Editing a nanobody against a bifunctional adenosylcobalamin biosynthesis protein

Target, the bifunctional adenosylcobalamin biosynthesis protein of Betaproteobacteria: MHELILGGGKSGKSRCAELRAKDWLQVSGQRALLIATATPGDDEMRERIARHREQRALHVPDLQTLEVSDDLPAALREWCAPQRLVIVDCLTVWLTQRLMPMVGPRLDEPTWLQQQADLCDALRNAMGPVVLVSNEIGMGVAPLGSEVRRYLDALGTLHQLVATFCERVTLMVAGIEMKVKE

Starting nanobody, numbered sequentially along the chain: QVQLQESGGGLVQAGESLRLSCAASGGTSSILAMGWFRQAPGKEREFVASIIVINGRTYAMDFVKGRFTISRDNSKNTLYLQMNSLKPEDTAVYYCAALDLDNLGLPPEEQLYWGQGTQVTVSS

A model of the two together, with the target as the first chain:
């Protein structure tokens, strides 16, 4: 069973995912892994991941963390297993890395469609549950030109596509779960 | 929280150039894009140009295309607007703005962090 958790900044979306792992780990023999997506060479992002790891160790000590900056589908294929809950935090950073890489040209549409298909294939064939965290964008977007709009349209499309592989979709509002799909 | 501070405005004559700067500080790791807006007296604030932080791609409105260039210095966390061939119509307060990925769930008007603005005056 897969779940997509959406929310804004400080909505509690990452905490919600951590609570899923805490509940999952109540069963003897079950494991949990958080995949932290990251931008290569981004020191502020590394500090943020380290702070989150410290907080998680206090509240969910058996939740392991793996940093992934490029091939999220491969990480899902490697680490998903029947007794392992895998959390992806978050789709937004992964999309940024795929669609707008730091080095080289913007990803062309056929290549981006293939990378989306690769993620969907990894989710479809996953041998265990995946919880995906991402940013909610349903209120529209600020008018910062065509490149920003193109990015946010792609994120919305990715959310719709990923949601078709999730049995549950949750929107976090002020730390409260709202069931959008179950 | 992201803080933005503009500088570089001033009084110039038509045809001259100015370079605006915007220093960004305070939790910038989730910023997707930065940009410049301007507001002339009695008019609505209008978008001028933007840059995607991670890859450097830029966009500028047609009314400044070819004259204004947006850029960013990653090492200084500073956004620039190089304004060439200035016209009296470019007279405005120029604002730096930043789009934070964490604010995407908010109404569009609340998604941007704003600087305090810097005055550009172009005399004929």
């Amino acid at each position: 069973m897969h779940e997509l958790i959406l929310g804004g900044g400080k909505s509690g979306k990452s905490r919600c995912a951590e609570l899923r792992a805490k509940d999952w780990l109540q069963v003897s023999g079950q494991r949990a892994l958080l995949i932290a997506t990251a931008t290569p060479g981004d020191d502020e992002m590394r500090e943020r991941i380290a702070r989150h790891r410290e907080q998680r160790a206090l509240h969910v000590p058996d939740l392991q963390t793996l940093e992934v900056s490029d091939d999220l589908p491969a990480a899902l294929r490697e680490w998903c297993a029947p007794q392992r809950l895998v959390i992806v935090d978050c789709l937004t950073v992964w999309l940024t890395q795929r669609l707008m890489p730091m080095v080289g040209p913007r990803l062309d549409e056929p290549t981006w469609l293939q990378q989306q298909a690769d993620l969907c294939d990894a989710l479809r064939n996953a041998m265990g549950p995946v919880v995906l965290v991402s940013n909610e964008i349903g209120m529209g977007v600020a008018p910062l030109g065509s490149e920003v709009r193109r990015y946010l349209d792609a994120l919305g499309t990715l959310h719709q596509l990923v949601a078709t592989f999730c049995e549950r979709v949750t929107l976090m509002v002020a730390g409260i779960e709202m069931k959008v799909k179950e | 929280q992201v803080q933005l501070q503009e500088s570089g405005g001033g009084l110039v004559q038509a045809g001259e150039s100015l370079r605006l700067s915007c220093a960004a500080s305070g939790g910038t790791s989730s910023i997707l894009a930065m940009g410049w807006f301007r507001q002339a007296p009695g008019k609505e604030r209008e978008f001028v140009a933007s840059i995607i932080v991670i890859n450097g791609r830029t966009y500028a409105m047609d009314f400044v295309k070819g004259r204004f260039t947006i850029s960013r210095d990653n090492s200084k966390n500073t956004l620039y607007l190089q304004m060439n061939s200035l016209k009296p119509e470019d007279t405005a307060v120029y604002y730096c703005a930043a789009l934070d990925l964490d604010n995407l769930g908010l109404p569009p008007e609340e998604q941007l962090y704003w600087g305090q603005g810097t005055q550009v005056t172009v005399s004929s």

All structures and effects here are computed, coming from comparisons between predicted complexes rather than from measurements.

Design 1 changes Ser30 to Ile in CDR1, and Ile54 to Val and Tyr59 to His in CDR2. On the target, the old residues respectively graze Arg48, rest on Thr96 and Met100, and cover Gly145. How does it compare with its parent, the starting nanobody? Predicted affinity is about the same, so the parent stays. Ile30 reaches target Met45, Val54 adds Met102 and His59 hydrogen-bonds to the Ser146 backbone, but lost contacts with target Glu44 may offset these gains.

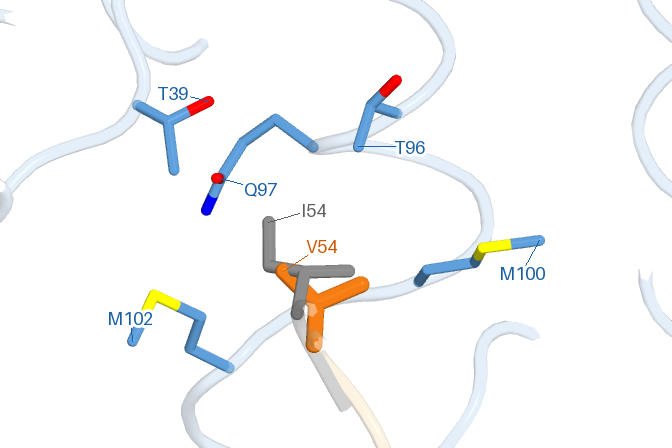
Ile54 to Val near target Thr96, Met100 and Met102, with the old side chain gray, the new one orange and target residues blue. Only one of the repeated predictions is pictured each time, with dashes for its possible hydrogen bonds; the discussion ignores those that don't recur across predictions.

What follows from Asn55 to Met, Tyr59 to Val and, in CDR3, Leu104 to Tyr? Asn55 touches target Met100, Tyr59 touches Gly145, and Leu104 lies against Ile137 and Leu152. Design 2 underperforms in silico. No reliable pose emerges, so contacts cannot explain why, though tyrosine may be too bulky for the leucine's site.

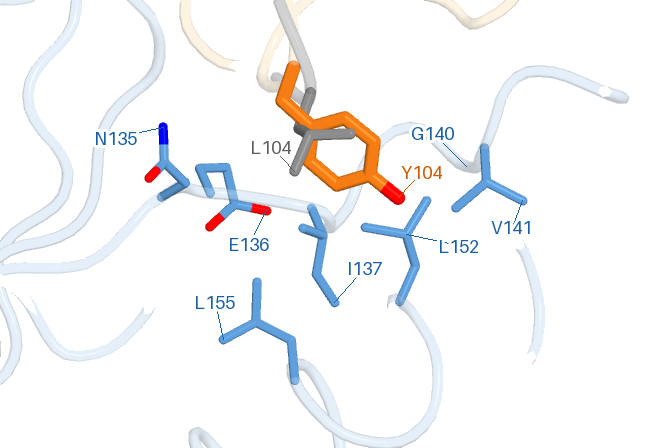
Leu104 to Tyr near target Ile137 and Leu152.

Design 3 pairs Asn55 to Ile, beside target Met100, with Pro108 to Ser, where the CDR3 proline lies along target Met139, Gly140 and Val141. What is the effect? The pair is predicted to impair binding. The nanobody's placement is again uncertain, and neither edit can be singled out.

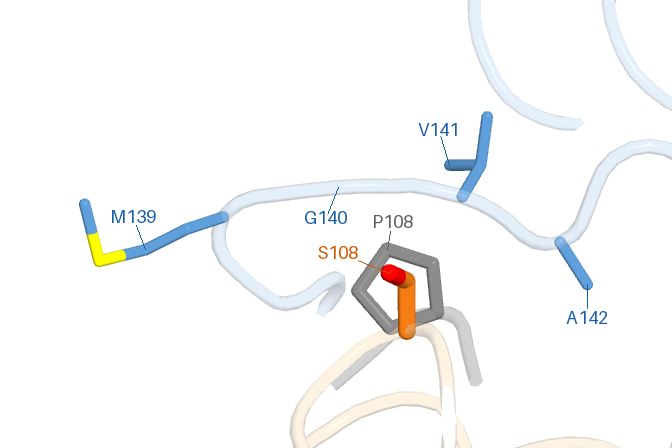
Pro108 to Ser near target Met139, Gly140 and Val141.

In CDR1, Thr28 hydrogen-bonds to target Glu44. What does Thr28 to Tyr do in design 4? Predicted affinity hardly moves, and the edit is dropped. Tyr28 bonds to Glu44 through its backbone, which suggests that the side chain matters little here.

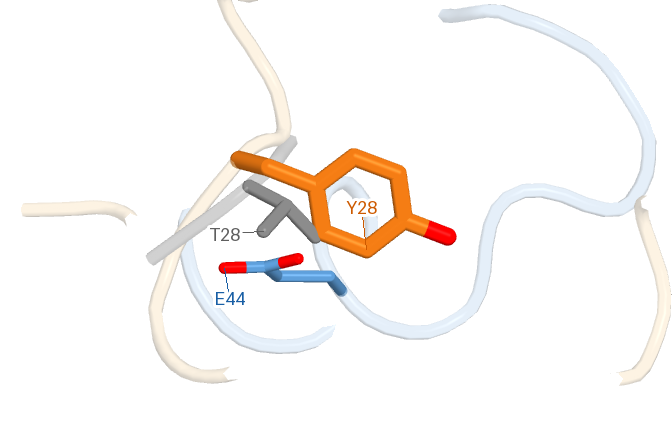
Thr28 to Tyr near target Glu44.

How does design 5 fare with Ile54 to Arg, replacing the side chain that rests on target Thr96 and Met100? It is expected to enhance affinity greatly and becomes the parent. Arg54 lies against target Gln97, Met100 and Met102 and hydrogen-bonds to the Met100 backbone, while binder Leu32 also reaches Met100. Arginine probably suits this site because its long stem packs against methionines while its tip donates a hydrogen bond.

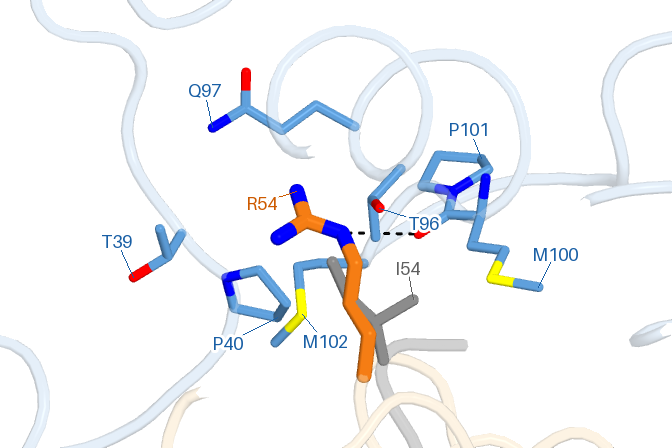
Ile54 to Arg near target Gln97, Met100 and Met102.

Design 6 combines Thr28 to Val, Leu32 to Lys and Arg54 to Leu. Thr28 bonds to target Glu44, Leu32 in CDR1 sits against Met100 and Tyr151, and Arg54 holds the Met100 region. What happens to the complex? The edits are predicted to destabilize it severely, leaving no dependable pose. Losing arginine's hydrogen bond and putting a charge on a hydrophobic patch could both contribute.

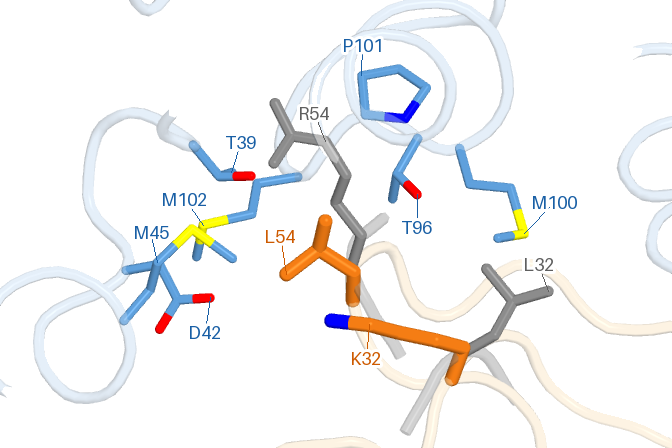
Arg54 to Leu and Leu32 to Lys near target Thr96, Met100 and Met102.

Binder Leu99, in CDR3, leans on target Leu144. What comes of Leu99 to Gln in design 7? Predicted affinity is much lower. Gln99 touches target Pro143 and Leu144 and hydrogen-bonds to the backbone of Ala142 and Leu144, while binder Phe47 loses target Gly145. The new bonds probably cannot repay the cost of burying a polar amide among hydrophobic residues.

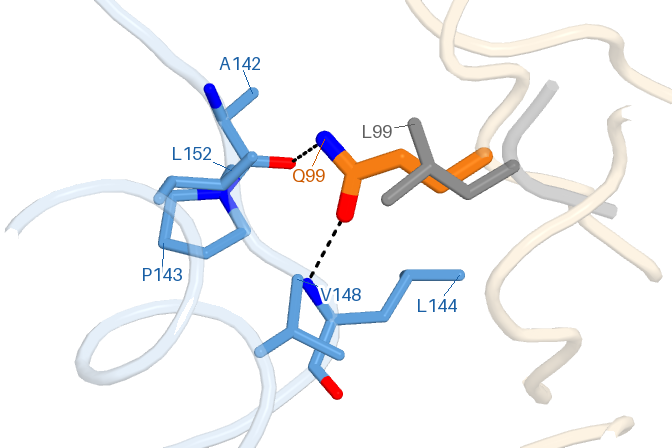
Leu99 to Gln near target Ala142, Pro143 and Leu144.

Design 8 makes the CDR3 edits Leu106 to Ala and Pro108 to Gly. The leucine only brushes target Met139, while the proline spans Met139 to Val141. Where does this leave binding? The design outperforms its parent in silico and replaces it. Ala106 still makes little contact, but Gly108 forms a backbone hydrogen bond with target Met139, binder Leu104 forms one with Gly138, and binder Glu109 reaches Pro143. Glycine has the backbone NH that proline lacks, which may help the loops pair, although the edits are not tested separately.

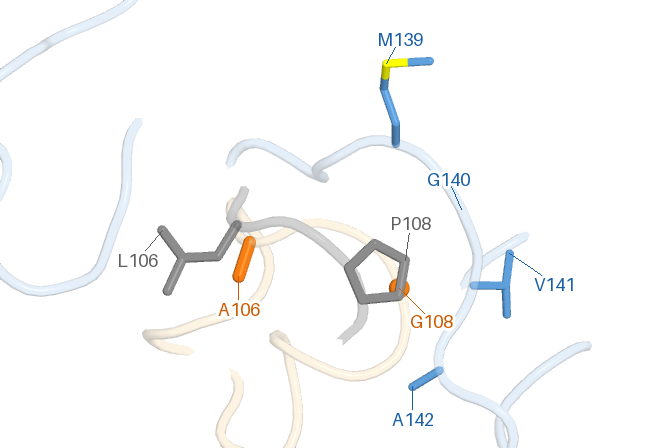
Pro108 to Gly and Leu106 to Ala near target Met139, Gly140 and Val141.

What about design 9, with Leu32 to Glu and Asn55 to Val? Leu32 contacts target Met100 and Tyr151, and Asn55 touches Met100 and now bonds to the Pro101 backbone. The edits are expected to reduce affinity sharply. The nanobody shifts to a different pose, where Glu32 forms a salt bridge with target Lys22 and Val55 has no lasting partner. The original hydrophobic patch may reject a carboxylate, and valine cannot make asparagine's side-chain bond.

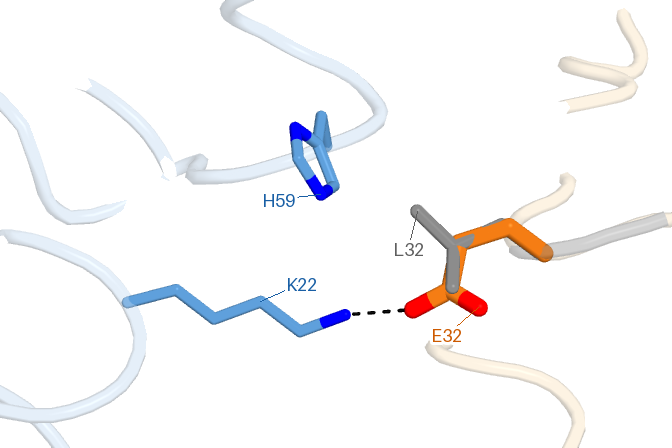
Leu32 to Glu near target Lys22 and His59, with the old binder laid onto the new pose.

Design 10 brings Arg57 to Tyr and Tyr59 to Ser in CDR2, and Gly105 to Ser in CDR3. Arg57 touches target Arg106 and bonds to the Gly104 backbone, Tyr59 covers target Gly145, and Gly105 pairs backbones with target Glu136. How do these edits play out? They are predicted to improve binding, making this the new parent. Tyr57 lies against target Arg106 and Glu147 and bonds to the Arg106 backbone. Ser59 hydrogen-bonds to target Ser146 and the Glu147 backbone, and Ser105 keeps the Glu136 pairing while adding packing. Relief of repulsion between the arginines and the close fit of small hydroxyl side chains may all help.

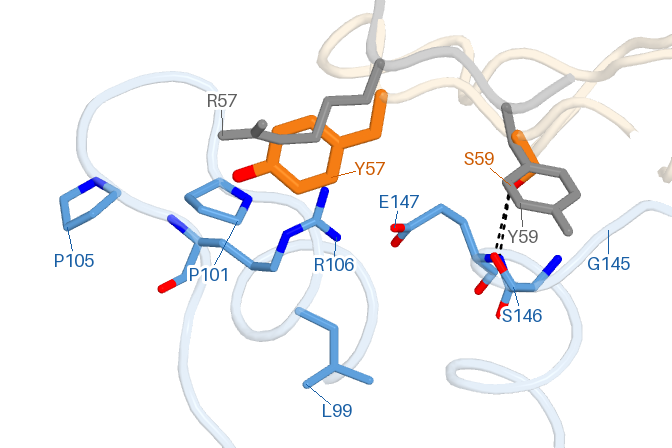
Arg57 to Tyr and Tyr59 to Ser near target Arg106, Gly145, Ser146 and Glu147.

Gly27 in CDR1 bonds to target Glu44, Ser59 to Ser146 and Glu147, and Gln111 in CDR3 to Ala142. What results from Gly27 to Leu, Ser59 to Thr and Gln111 to Glu? Design 11 underperforms badly in silico. Glu111 keeps its contacts, but Leu27 and Thr28 let go of target Glu44, and Thr59 loses serine's hydrogen bonds. The changes at 27 and 59 are therefore the likelier causes.

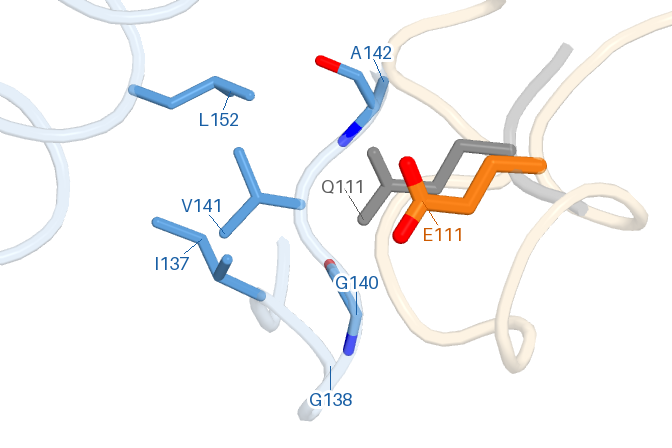
Gln111 to Glu near target Gly140, Val141 and Ala142.

Design 12 changes only Arg54 to Tyr, at the contact with target Gln97, Met100 and Met102. How does the ring compare? Predicted affinity is lower. Tyr54 spreads farther, onto target Thr39, Thr96 and Pro101, but the bond to the Met100 backbone disappears, as does binder Asn55's bond to Pro101. Those hydrogen bonds seem to be worth more than broader packing.

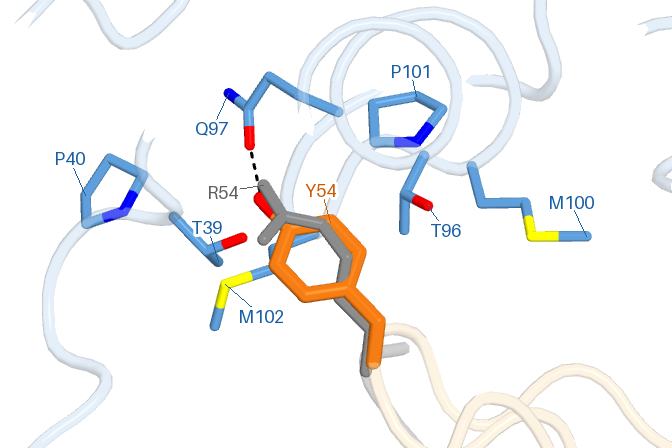
Arg54 to Tyr near target Thr39, Thr96, Met100 and Met102.

How does design 13 respond to Ser59 to Ile and Gly108 to Ser, where the old residues bond to target Ser146 and Glu147, and to Met139, respectively? The pair is predicted to destabilize the complex. Ser108 keeps the backbone pairing and adds a side-chain bond to Met139, whereas Ile59 merely touches Glu147. The missing hydroxyl at 59 is the more plausible cause.

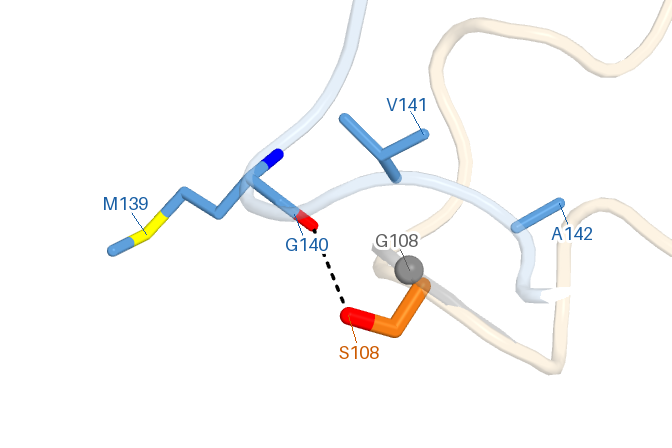
Gly108 to Ser near target Met139 and Gly140.

Leu101, in CDR3, nestles against target Thr92 and Tyr151, and its backbone bonds to Asn135. What does Leu101 to Asp do in design 14? It is predicted to impair binding severely. Asp101 trades those contacts for a salt bridge with target Arg48, apparently a poor substitute for hydrophobic packing, perhaps because binder Asp102 already pairs with that arginine in the parent.

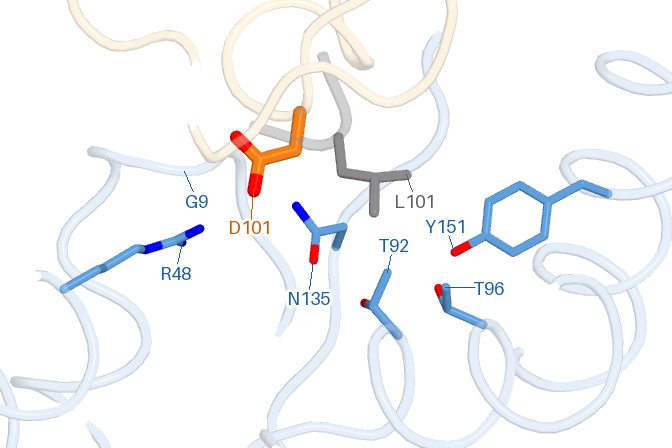
Leu101 to Asp near target Arg48, Thr92, Asn135 and Tyr151.

Design 15 has Leu32 to Glu and Asn55 to Glu, replacing residues that touch target Met100 and, respectively, Tyr151 and Pro101. What is the verdict? Predicted affinity is far lower. The pose changes, with Glu32 bridging to target Lys22 and Glu55 only skimming it. Designs 9 and 15 share Glu32, making it the main suspect, though both also remove Asn55.

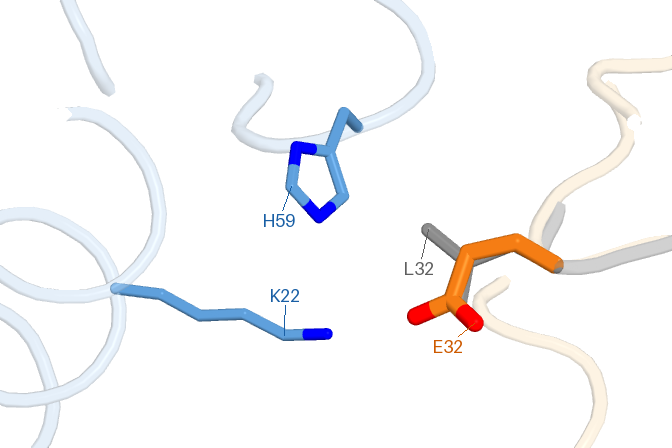
Leu32 to Glu near target Lys22 and His59, with the old binder superposed on the new pose.

What if Arg54 to Tyr, at the target's Met100 patch, comes with Ser105 to Gly, against target Glu136? Design 16 is expected to reduce affinity greatly. Tyr54 touches target Thr39, Thr96 and Met102 but leaves Met100, and Gly105 keeps only the backbone pairing. The drop exceeds that for Tyr54 alone, suggesting that the Ser105 side chain contributes.

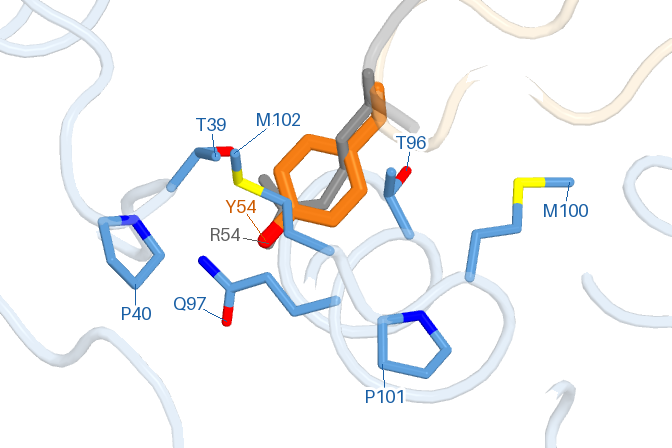
Arg54 to Tyr near target Thr39, Thr96 and Met102.

Design 17 makes Gly27 to Tyr, at the backbone bond to target Glu44, and Leu101 to Ser, against target Thr92 and Tyr151. How does it do? It underperforms by a wide margin in silico. Tyr27 swaps Glu44 for contact with target Arg48, and Ser101 retains only the backbone bond to Asn135. Lost leucine packing would fit design 14, though the edit at 27 may also count.

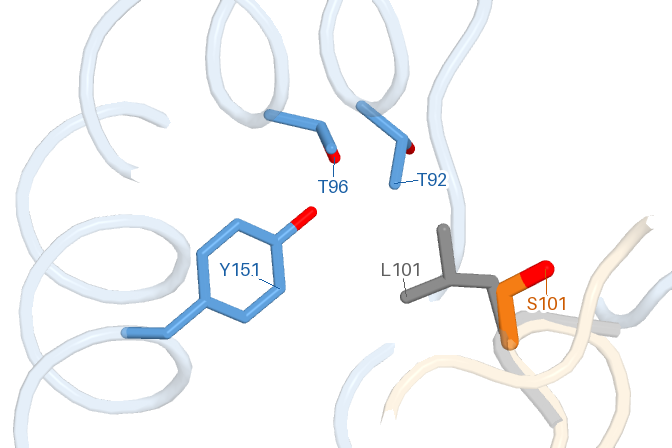
Leu101 to Ser near target Thr92, Thr96 and Tyr151.

Design 10 is the best overall, with a confidently modelled interface and much higher predicted affinity than the start. It carries Ile54 to Arg, Arg57 to Tyr, Tyr59 to Ser, Gly105 to Ser, Leu106 to Ala and Pro108 to Gly.

Its sequence: QVQLQESGGGLVQAGESLRLSCAASGGTSSILAMGWFRQAPGKEREFVASIIVRNGYTSAMDFVKGRFTISRDNSKNTLYLQMNSLKPEDTAVYYCAALDLDNLSAPGEEQLYWGQGTQVTVSS

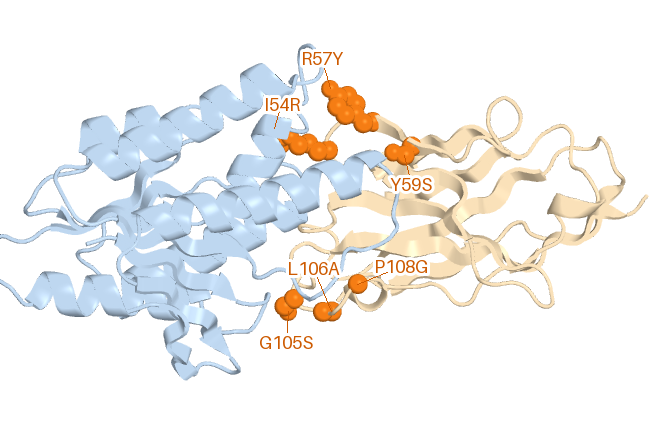
The final complex, with the target pale blue, the binder pale orange and side chains that differ from the start as orange spheres.

The predictions favor a binder that joins hydrophobic packing to hydrogen bonds with the target's backbone. Single edits support arginine at binder position 54, by target Met100, and leucine at 99 and 101, by target Leu144, Val148, Thr92 and Tyr151. Binder Phe37, Phe47 and Leu112 also surround target Leu144, but are never varied.

Combined edits give weaker support to leucine at binder position 32, asparagine at 55, tyrosine at 57, serine at 59 and 105, and glycine at 27 and 108, with CDR3 pairing along the target backbone from Glu136 to Met139. The predictions argue against polar or charged replacements for the leucines at 32, 99 and 101, branched side chains at 59, and giving up the hydrogen bonds near target Met100, even for wider contact or a new salt bridge.